Biochemist: What is the target, and where does the binder sit?

Structural biologist: It is a bacterial transcriptional regulator, possibly just one domain of it. A helical minibinder of 93 residues lies across several of its strands and loops. All structures and outcomes here are computed predictions, with nothing measured.

Biochemist: The target sequence is MPQICYFYGITIYIQFLDHNPPHIHAVYQSFKAQYSISDAKLLRGKMPNKADQLICEWIKIRKSELTADWDLAKAGKPVYPVSPLE

The starting binder is DEYLRLFRAAGPNAPILLVQGARQLLLEPEDDPNARRLRRAMRRFAREEGIDLSPLTSEEGIEAYYESLGLDASPEAMDANFQAAFERARRNQ

Here is the predicted structure of the unmutated complex.
Amino acid sequence: MPQICYFYGITIYIQFLDHNPPHIHAVYQSFKAQYSISDAKLLRGKMPNKADQLICEWIKIRKSELTADWDLAKAGKPVYPVSPLE
Amino acid sequence: DEYLRLFRAAGPNAPILLVQGARQLLLEPEDDPNARRLRRAMRRFAREEGIDLSPLTSEEGIEAYYESLGLDASPEAMDANFQAAFERARRNQ
């Protein structure tokens, strides 16, 4: 399952067997959550406030790359790493 | 539904797709409707084919199952094998 980014202890995945709306998966410590790419918001799961803020900020900055990776994953094609939050 | 059709279309590669489903389910929040649909399709397909899903509930069980298929269980190899099997299954639909 492809990890597309890592920053501040947060690991980001895109999954191949997934469903709309377009989203990413984030794991931080024992917390797991899904985030909407288009809205840059938590969809499901739980995330500590600091990590949530970092993830939402990162999604806003990388929205185009994340959308492209989502479309690739849906097509069964390799996805690309996305630059971390600076 | 779409997951079950995909598993059926994979033919001899279906175990590779089942492993991917199991890997994803380990990372999903419990109340995700997509995870429930995926889990249901995996259970139905496994029942049809006589496949035991009980090993596929942990990282260790998934690795052992994958190795029993004669395949490299490194994450990179599992991803590559899935991509090839998924592409083939989609062509067969």

How do they meet?

Structural biologist: Binder helices 1 and 2 lie against target L17, with helix 2 also reaching M1, Y13 and Q15. The following loop and helix 3 face target H19, Q34 and R44, while helix 5 covers target F16 and the stretch from K74 to P78.

Biochemist: What does R90L do, in helix 5?

Structural biologist: It is expected to help, and becomes the best design so far. Arginine hydrogen-bonds to the backbone of target K74 and A75, whereas leucine only grazes that stretch. Binder Q83 gains contact with target K77, and binder F86 with target F16, so the benefit may come from how the rest of the helix settles.

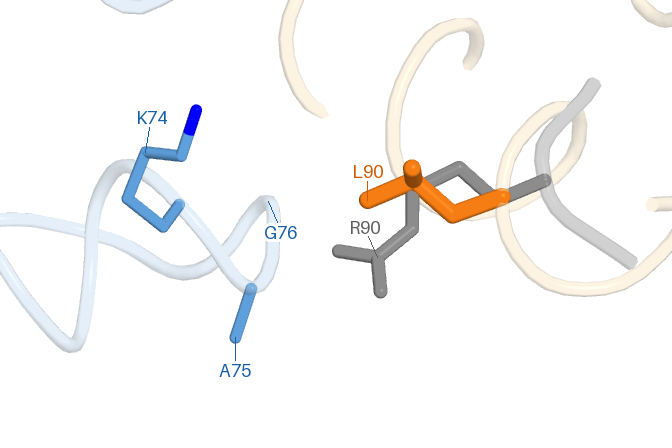
R90L beside target K74, A75 and G76, with the old side chain gray, the new one orange and target residues blue. Dashes in these pictures mark polar contacts in a single prediction; some don't hold up in repeat predictions, and the text doesn't count them.

Biochemist: And F86L, a turn earlier in that helix?

Structural biologist: That substitution is expected to hurt, so phenylalanine stays. Its ring rests against target F16, L17 and G76, while leucine keeps F16 and G76 but misses L17. The smaller side chain probably covers this nonpolar patch less fully.

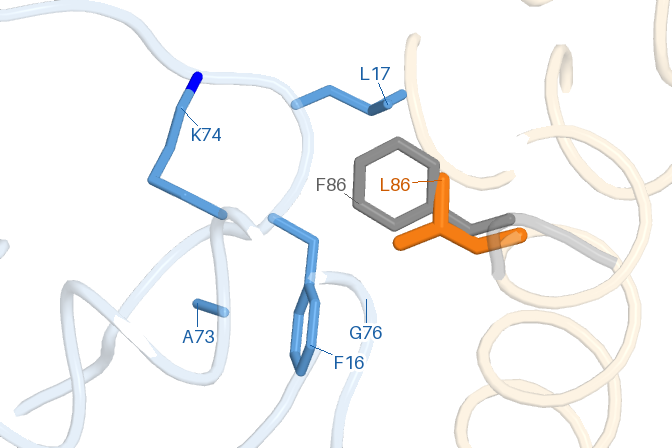
F86L with target F16, L17 and G76.

Biochemist: What about F86N?

Structural biologist: Asparagine is also expected to hurt and is dropped. It loses target F16 and L17 and only brushes G76. Both replacements suggest that this position needs a broad hydrophobic surface.

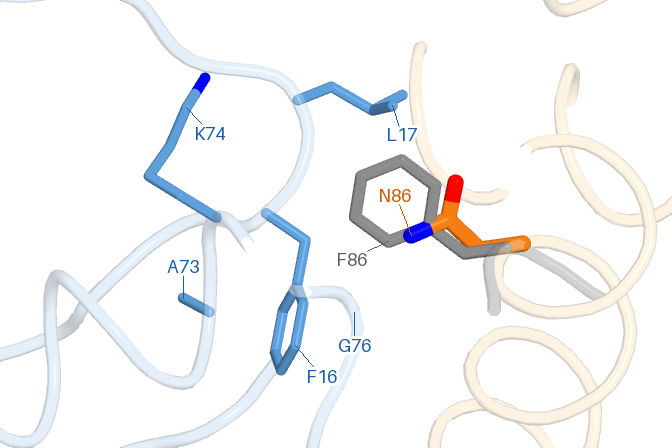
F86N near target F16, L17 and G76.

Biochemist: How does D31E fare, in the loop after helix 2?

Structural biologist: It should make little difference, and is not kept. Aspartate hardly reaches target R44, and the longer glutamate finds no lasting partner. The binder gains contacts at target H19 and loses some at M1, Y13 and F16, which may balance out.

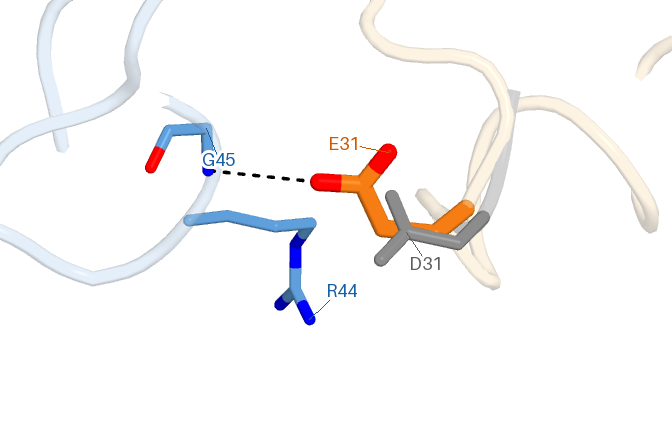
D31E near target R44 and G45.

Biochemist: What comes of Q83N, in helix 5?

Structural biologist: The prediction is that it hurts, so glutamine remains. Glutamine lies along target G76, K77 and P78, but asparagine, one carbon shorter, touches only P78. New binder contacts at target M1 and P2 apparently do not compensate.

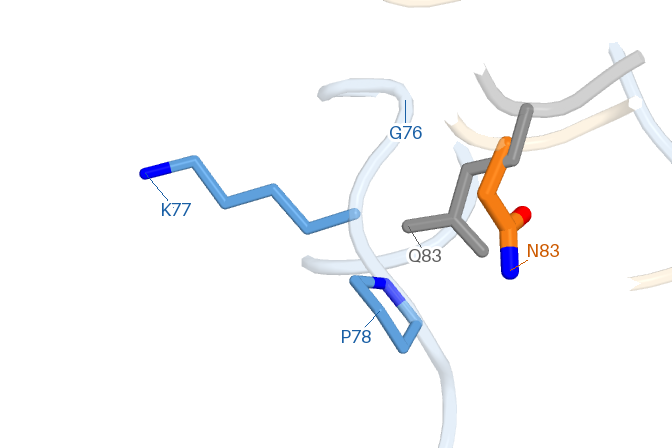
Q83N alongside target G76, K77 and P78.

Biochemist: Suppose Q24R in helix 2 comes with P29N and D32N in the loop.

Structural biologist: This candidate is expected to hurt badly and is discarded. Beforehand, binder Q24 hydrogen-bonds to target Q15 and the backbone of F16 and L17, binder P29 touches target G45, and binder D32 bonds to target Q34 and forms a salt bridge with R44. Afterwards, the binder cannot be placed reliably. Crowding by arginine or loss of the salt bridge could contribute, but no substitution can be singled out.

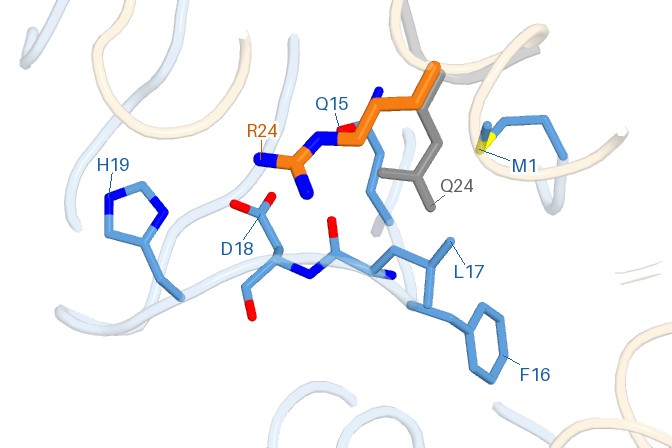
Q24R near target Q15, F16 and L17, with the variant laid onto the earlier design's pose.

Biochemist: And Q20M, G21K and Q24A together, all in helix 2?

Structural biologist: They are expected to neither help nor hurt, and none is adopted. Alanine still touches target Q15 but gives up glutamine's hydrogen bonds. Lysine, replacing a glycine that only skims target L17, now bonds to those same partners, Q15 and the backbone of F16 and L17. Position 20 trades target L17 for F16. Satisfying those polar groups may matter more than which binder residue does it.

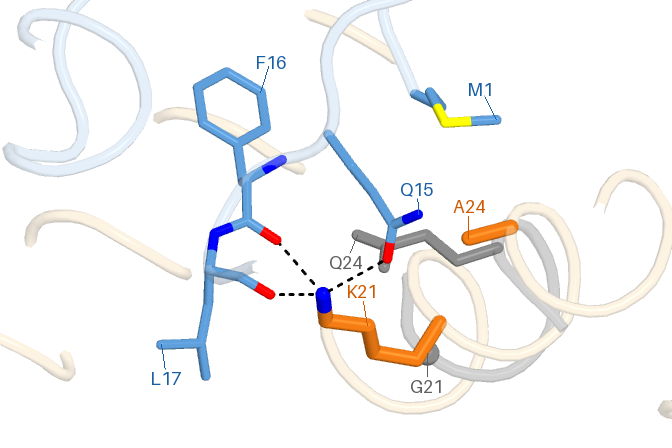
Q24A and G21K beside target Q15, F16 and L17.

Biochemist: What happens with E28Q, in the loop?

Structural biologist: No real change is expected, and the candidate is set aside. Glutamate hydrogen-bonds to target Q15 and Q34 but sits near the negative charge of target D18. Glutamine removes that repulsion and keeps only the Q15 bond, perhaps an even trade.

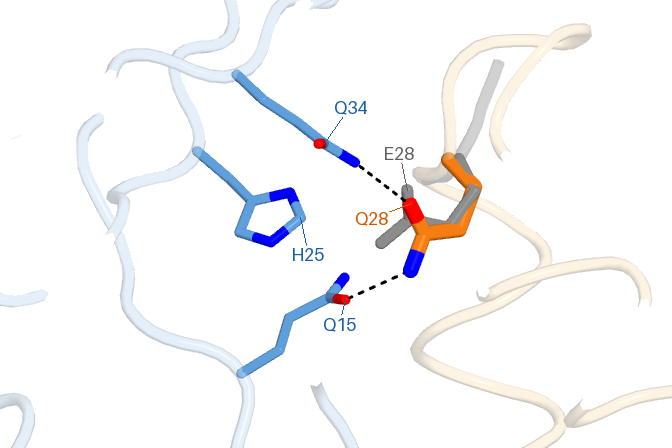
E28Q with target Q15, H25 and Q34.

Biochemist: And P29M, next door?

Structural biologist: Predicted binding stays about level, so proline remains. It touches only target G45, while methionine spreads over Q34, R44 and G45. However, the binder loses backbone hydrogen bonds with target F16 and K32, which may offset the wider coverage.

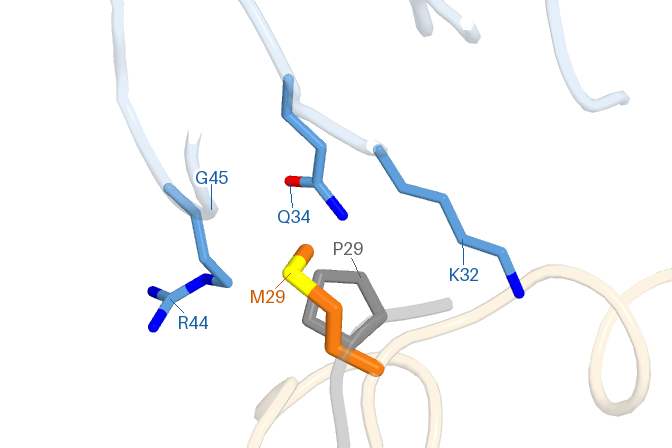
P29M with target Q34, R44 and G45.

Biochemist: How does E28S compare?

Structural biologist: Serine is expected to help, giving a new best design so far. It sheds glutamate's hydrogen bonds and the repulsion from target D18, and only brushes target Q15 and K32. Since glutamine also removes the charge without benefit, small size may be what counts. Elsewhere, binder E2 bonds to target H19 and binder Q20 to the backbone of target M1, although binder D32 loses its salt bridge.

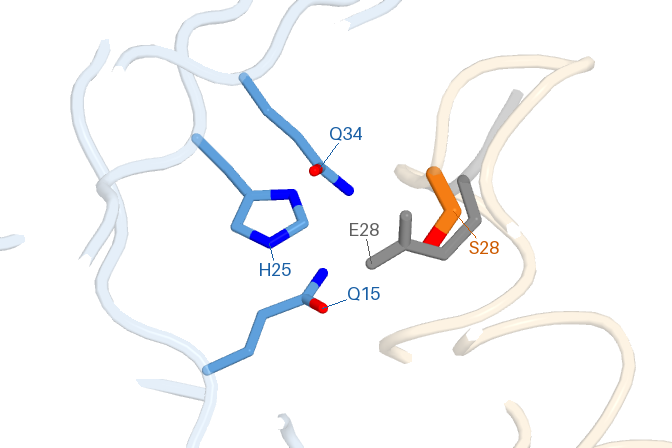
E28S with target Q15, H25 and Q34.

Biochemist: What about L27K in helix 2, with F82L and E87K in helix 5?

Structural biologist: The combination is expected to hurt severely and is not carried forward. In the best design so far, binder L27 rests against target M1 and Y13, binder F82 against target F16 and L17, and binder E87 pairs with target K77. The candidate has no dependable placement. A charge in a nonpolar contact, a lost ring and a lysine facing another lysine are all plausible causes that cannot be separated here.

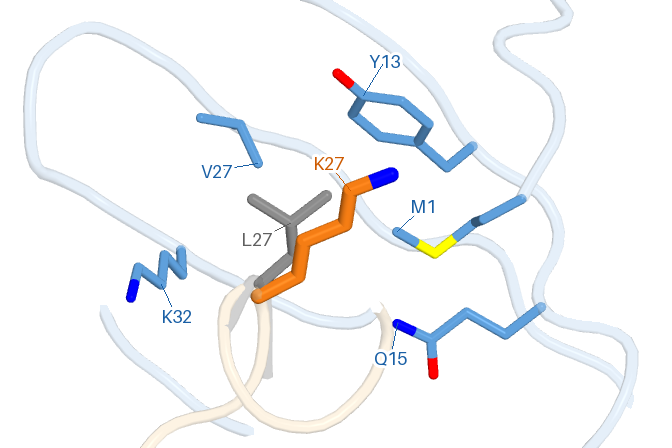
L27K near target M1 and Y13, with the variant laid onto the earlier design's pose.

Biochemist: What does Y3W do, in helix 1?

Structural biologist: Tryptophan is expected to help, and joins the best design so far. Tyrosine touches target L17 and H19, hydrogen-bonding to H19 and the backbone of L17 and D18. Tryptophan keeps only the L17 contact, while binder S28 gains a bond to target Q15 and binder N34 one to the backbone of target H19. The larger ring may suit leucine better, though the contacts do not clearly explain the gain.

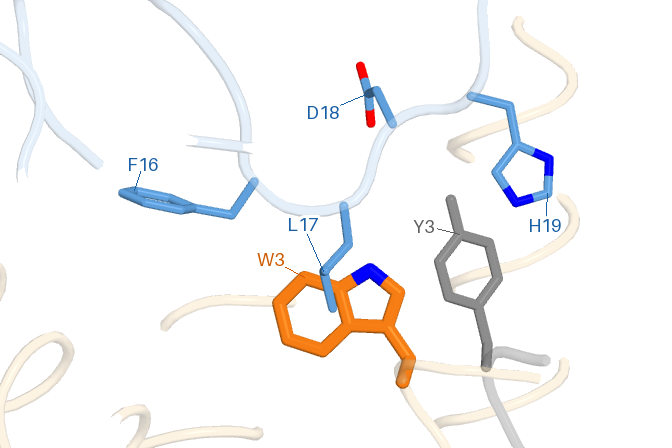
Y3W beside target F16, L17, D18 and H19.

Biochemist: And P29L in the loop, with F82R and L90Q in helix 5?

Structural biologist: Together they are expected to help, and all are carried forward. Proline by now touches target Q34, R44 and G45, and leucine at 29 exchanges Q34 for K32 and A33. Arginine at 82 lies against target F16 as phenylalanine does, possibly through a cation–π interaction. Glutamine at 90 turns a glancing contact into a hydrogen bond with the backbone of target A75. The credit belongs to the group, since none is tested alone.

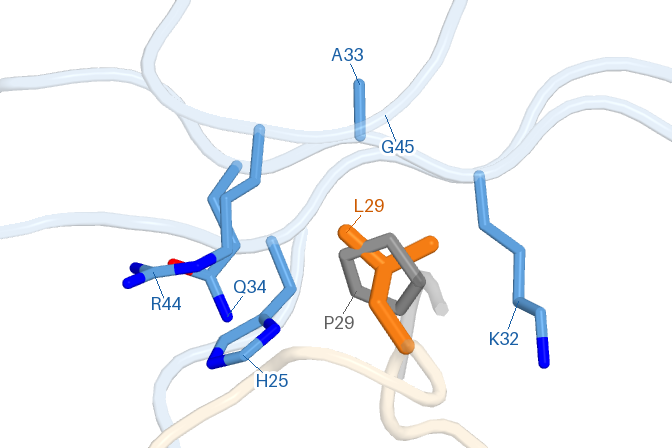
P29L with target K32, A33, R44 and G45.

Biochemist: Where does Q20N, in helix 2, leave things?

Structural biologist: It is expected to hurt, so glutamine is retained. Glutamine now leans on target F16, whereas the shorter asparagine leaves that ring and bonds to the backbone of target M1. Covering F16 seems the more valuable role, and methionine also fills it in the earlier combination.

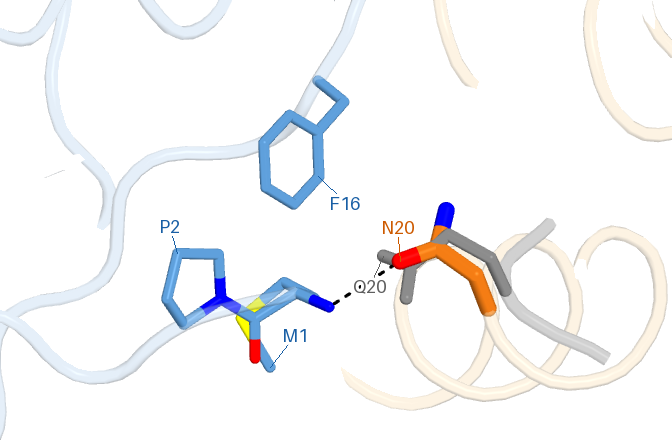
Q20N with target M1, P2 and F16.

Biochemist: What about Q83V, in helix 5?

Structural biologist: Valine is expected to make no appreciable difference and is not taken up. Both residues touch target P78, though binder L6 loses target L17. Glutamine at this stage contacts only P78, so it may have less to lose than when asparagine replaces it. Valine's nonpolar surface could also suit proline better.

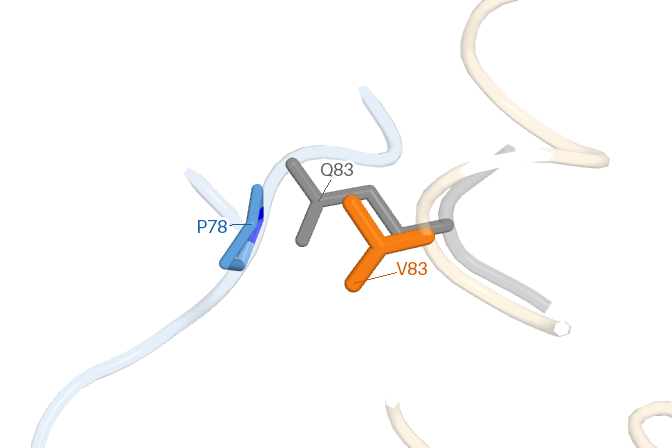
Q83V beside target P78.

Biochemist: And R37S, in helix 3?

Structural biologist: That is expected to hurt a great deal, so arginine stays. It lies against target H19, whereas serine makes no lasting contact. The binder moves on the target, with binder R23 losing target M1 and binder L29 losing target A33. The long side chain may brace the whole arrangement.

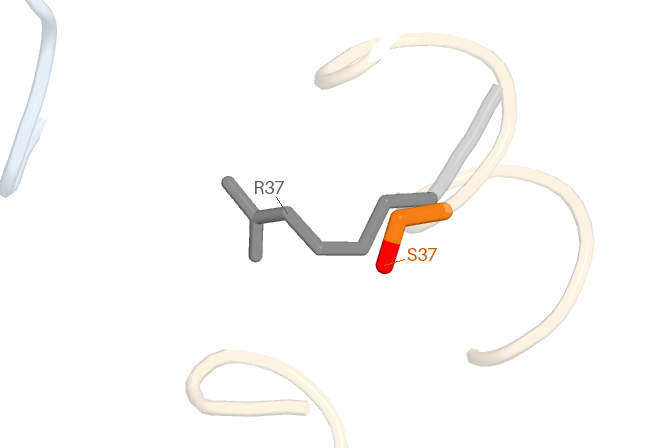
R37S, with the old binder laid onto the new pose and no target residue close enough to be drawn.

Biochemist: What does R44E do, in the binder's own helix 3?

Structural biologist: The expected effect is negligible, and it is not kept. Neither side chain holds a contact with the target, which probably explains why reversing the charge matters so little.

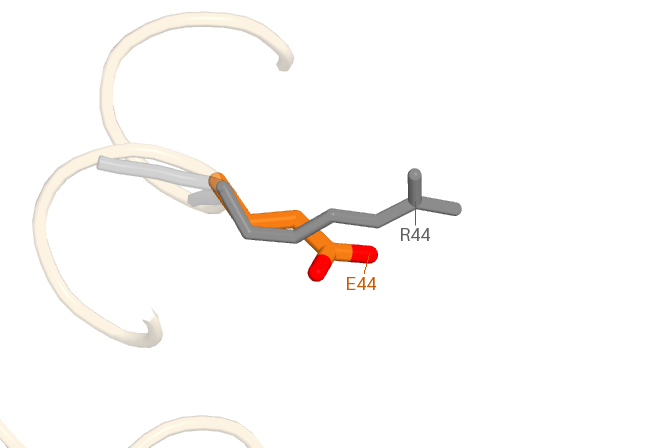
Binder R44E, with no target residue close enough to be drawn.

Biochemist: Which design comes out best overall?

Structural biologist: The one carrying Y3W, E28S, P29L, F82R and R90Q, the last by way of leucine. Its predicted binding is far better than the starting design's, and its interface is modelled with confidence.

Its sequence is DEWLRLFRAAGPNAPILLVQGARQLLLSLEDDPNARRLRRAMRRFAREEGIDLSPLTSEEGIEAYYESLGLDASPEAMDANRQAAFERAQRNQ

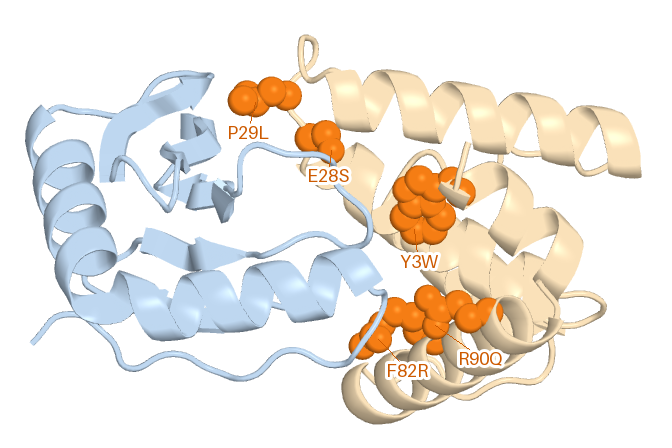
The final complex, with the target pale blue, the binder pale orange and side chains that differ from the start as orange spheres.

Biochemist: So what does this target want from a binder?

Structural biologist: The predictions favor broad coverage of target F16 and L17, with large aromatic rings at binder positions 3 and 86 and enough length at 20 to reach F16. They also favor a hydrogen-bond donor for that loop's backbone, such as binder Q24, a small neutral residue at 28, and a long side chain like binder R37 against target H19. Binder L27 against target M1 and Y13, L29 over target R44 and G45, R82 on target F16 and Q90 by target A75 complete the preferred interface, though their evidence comes from combinations.

The changes to avoid are shrinking binder 86 or 37, placing asparagine at 20 or 83, and repeating either combination that leaves the binder without a reliable placement. An extra hydrogen bond is no guarantee, since several candidates with better predicted binding give some up at the substituted position.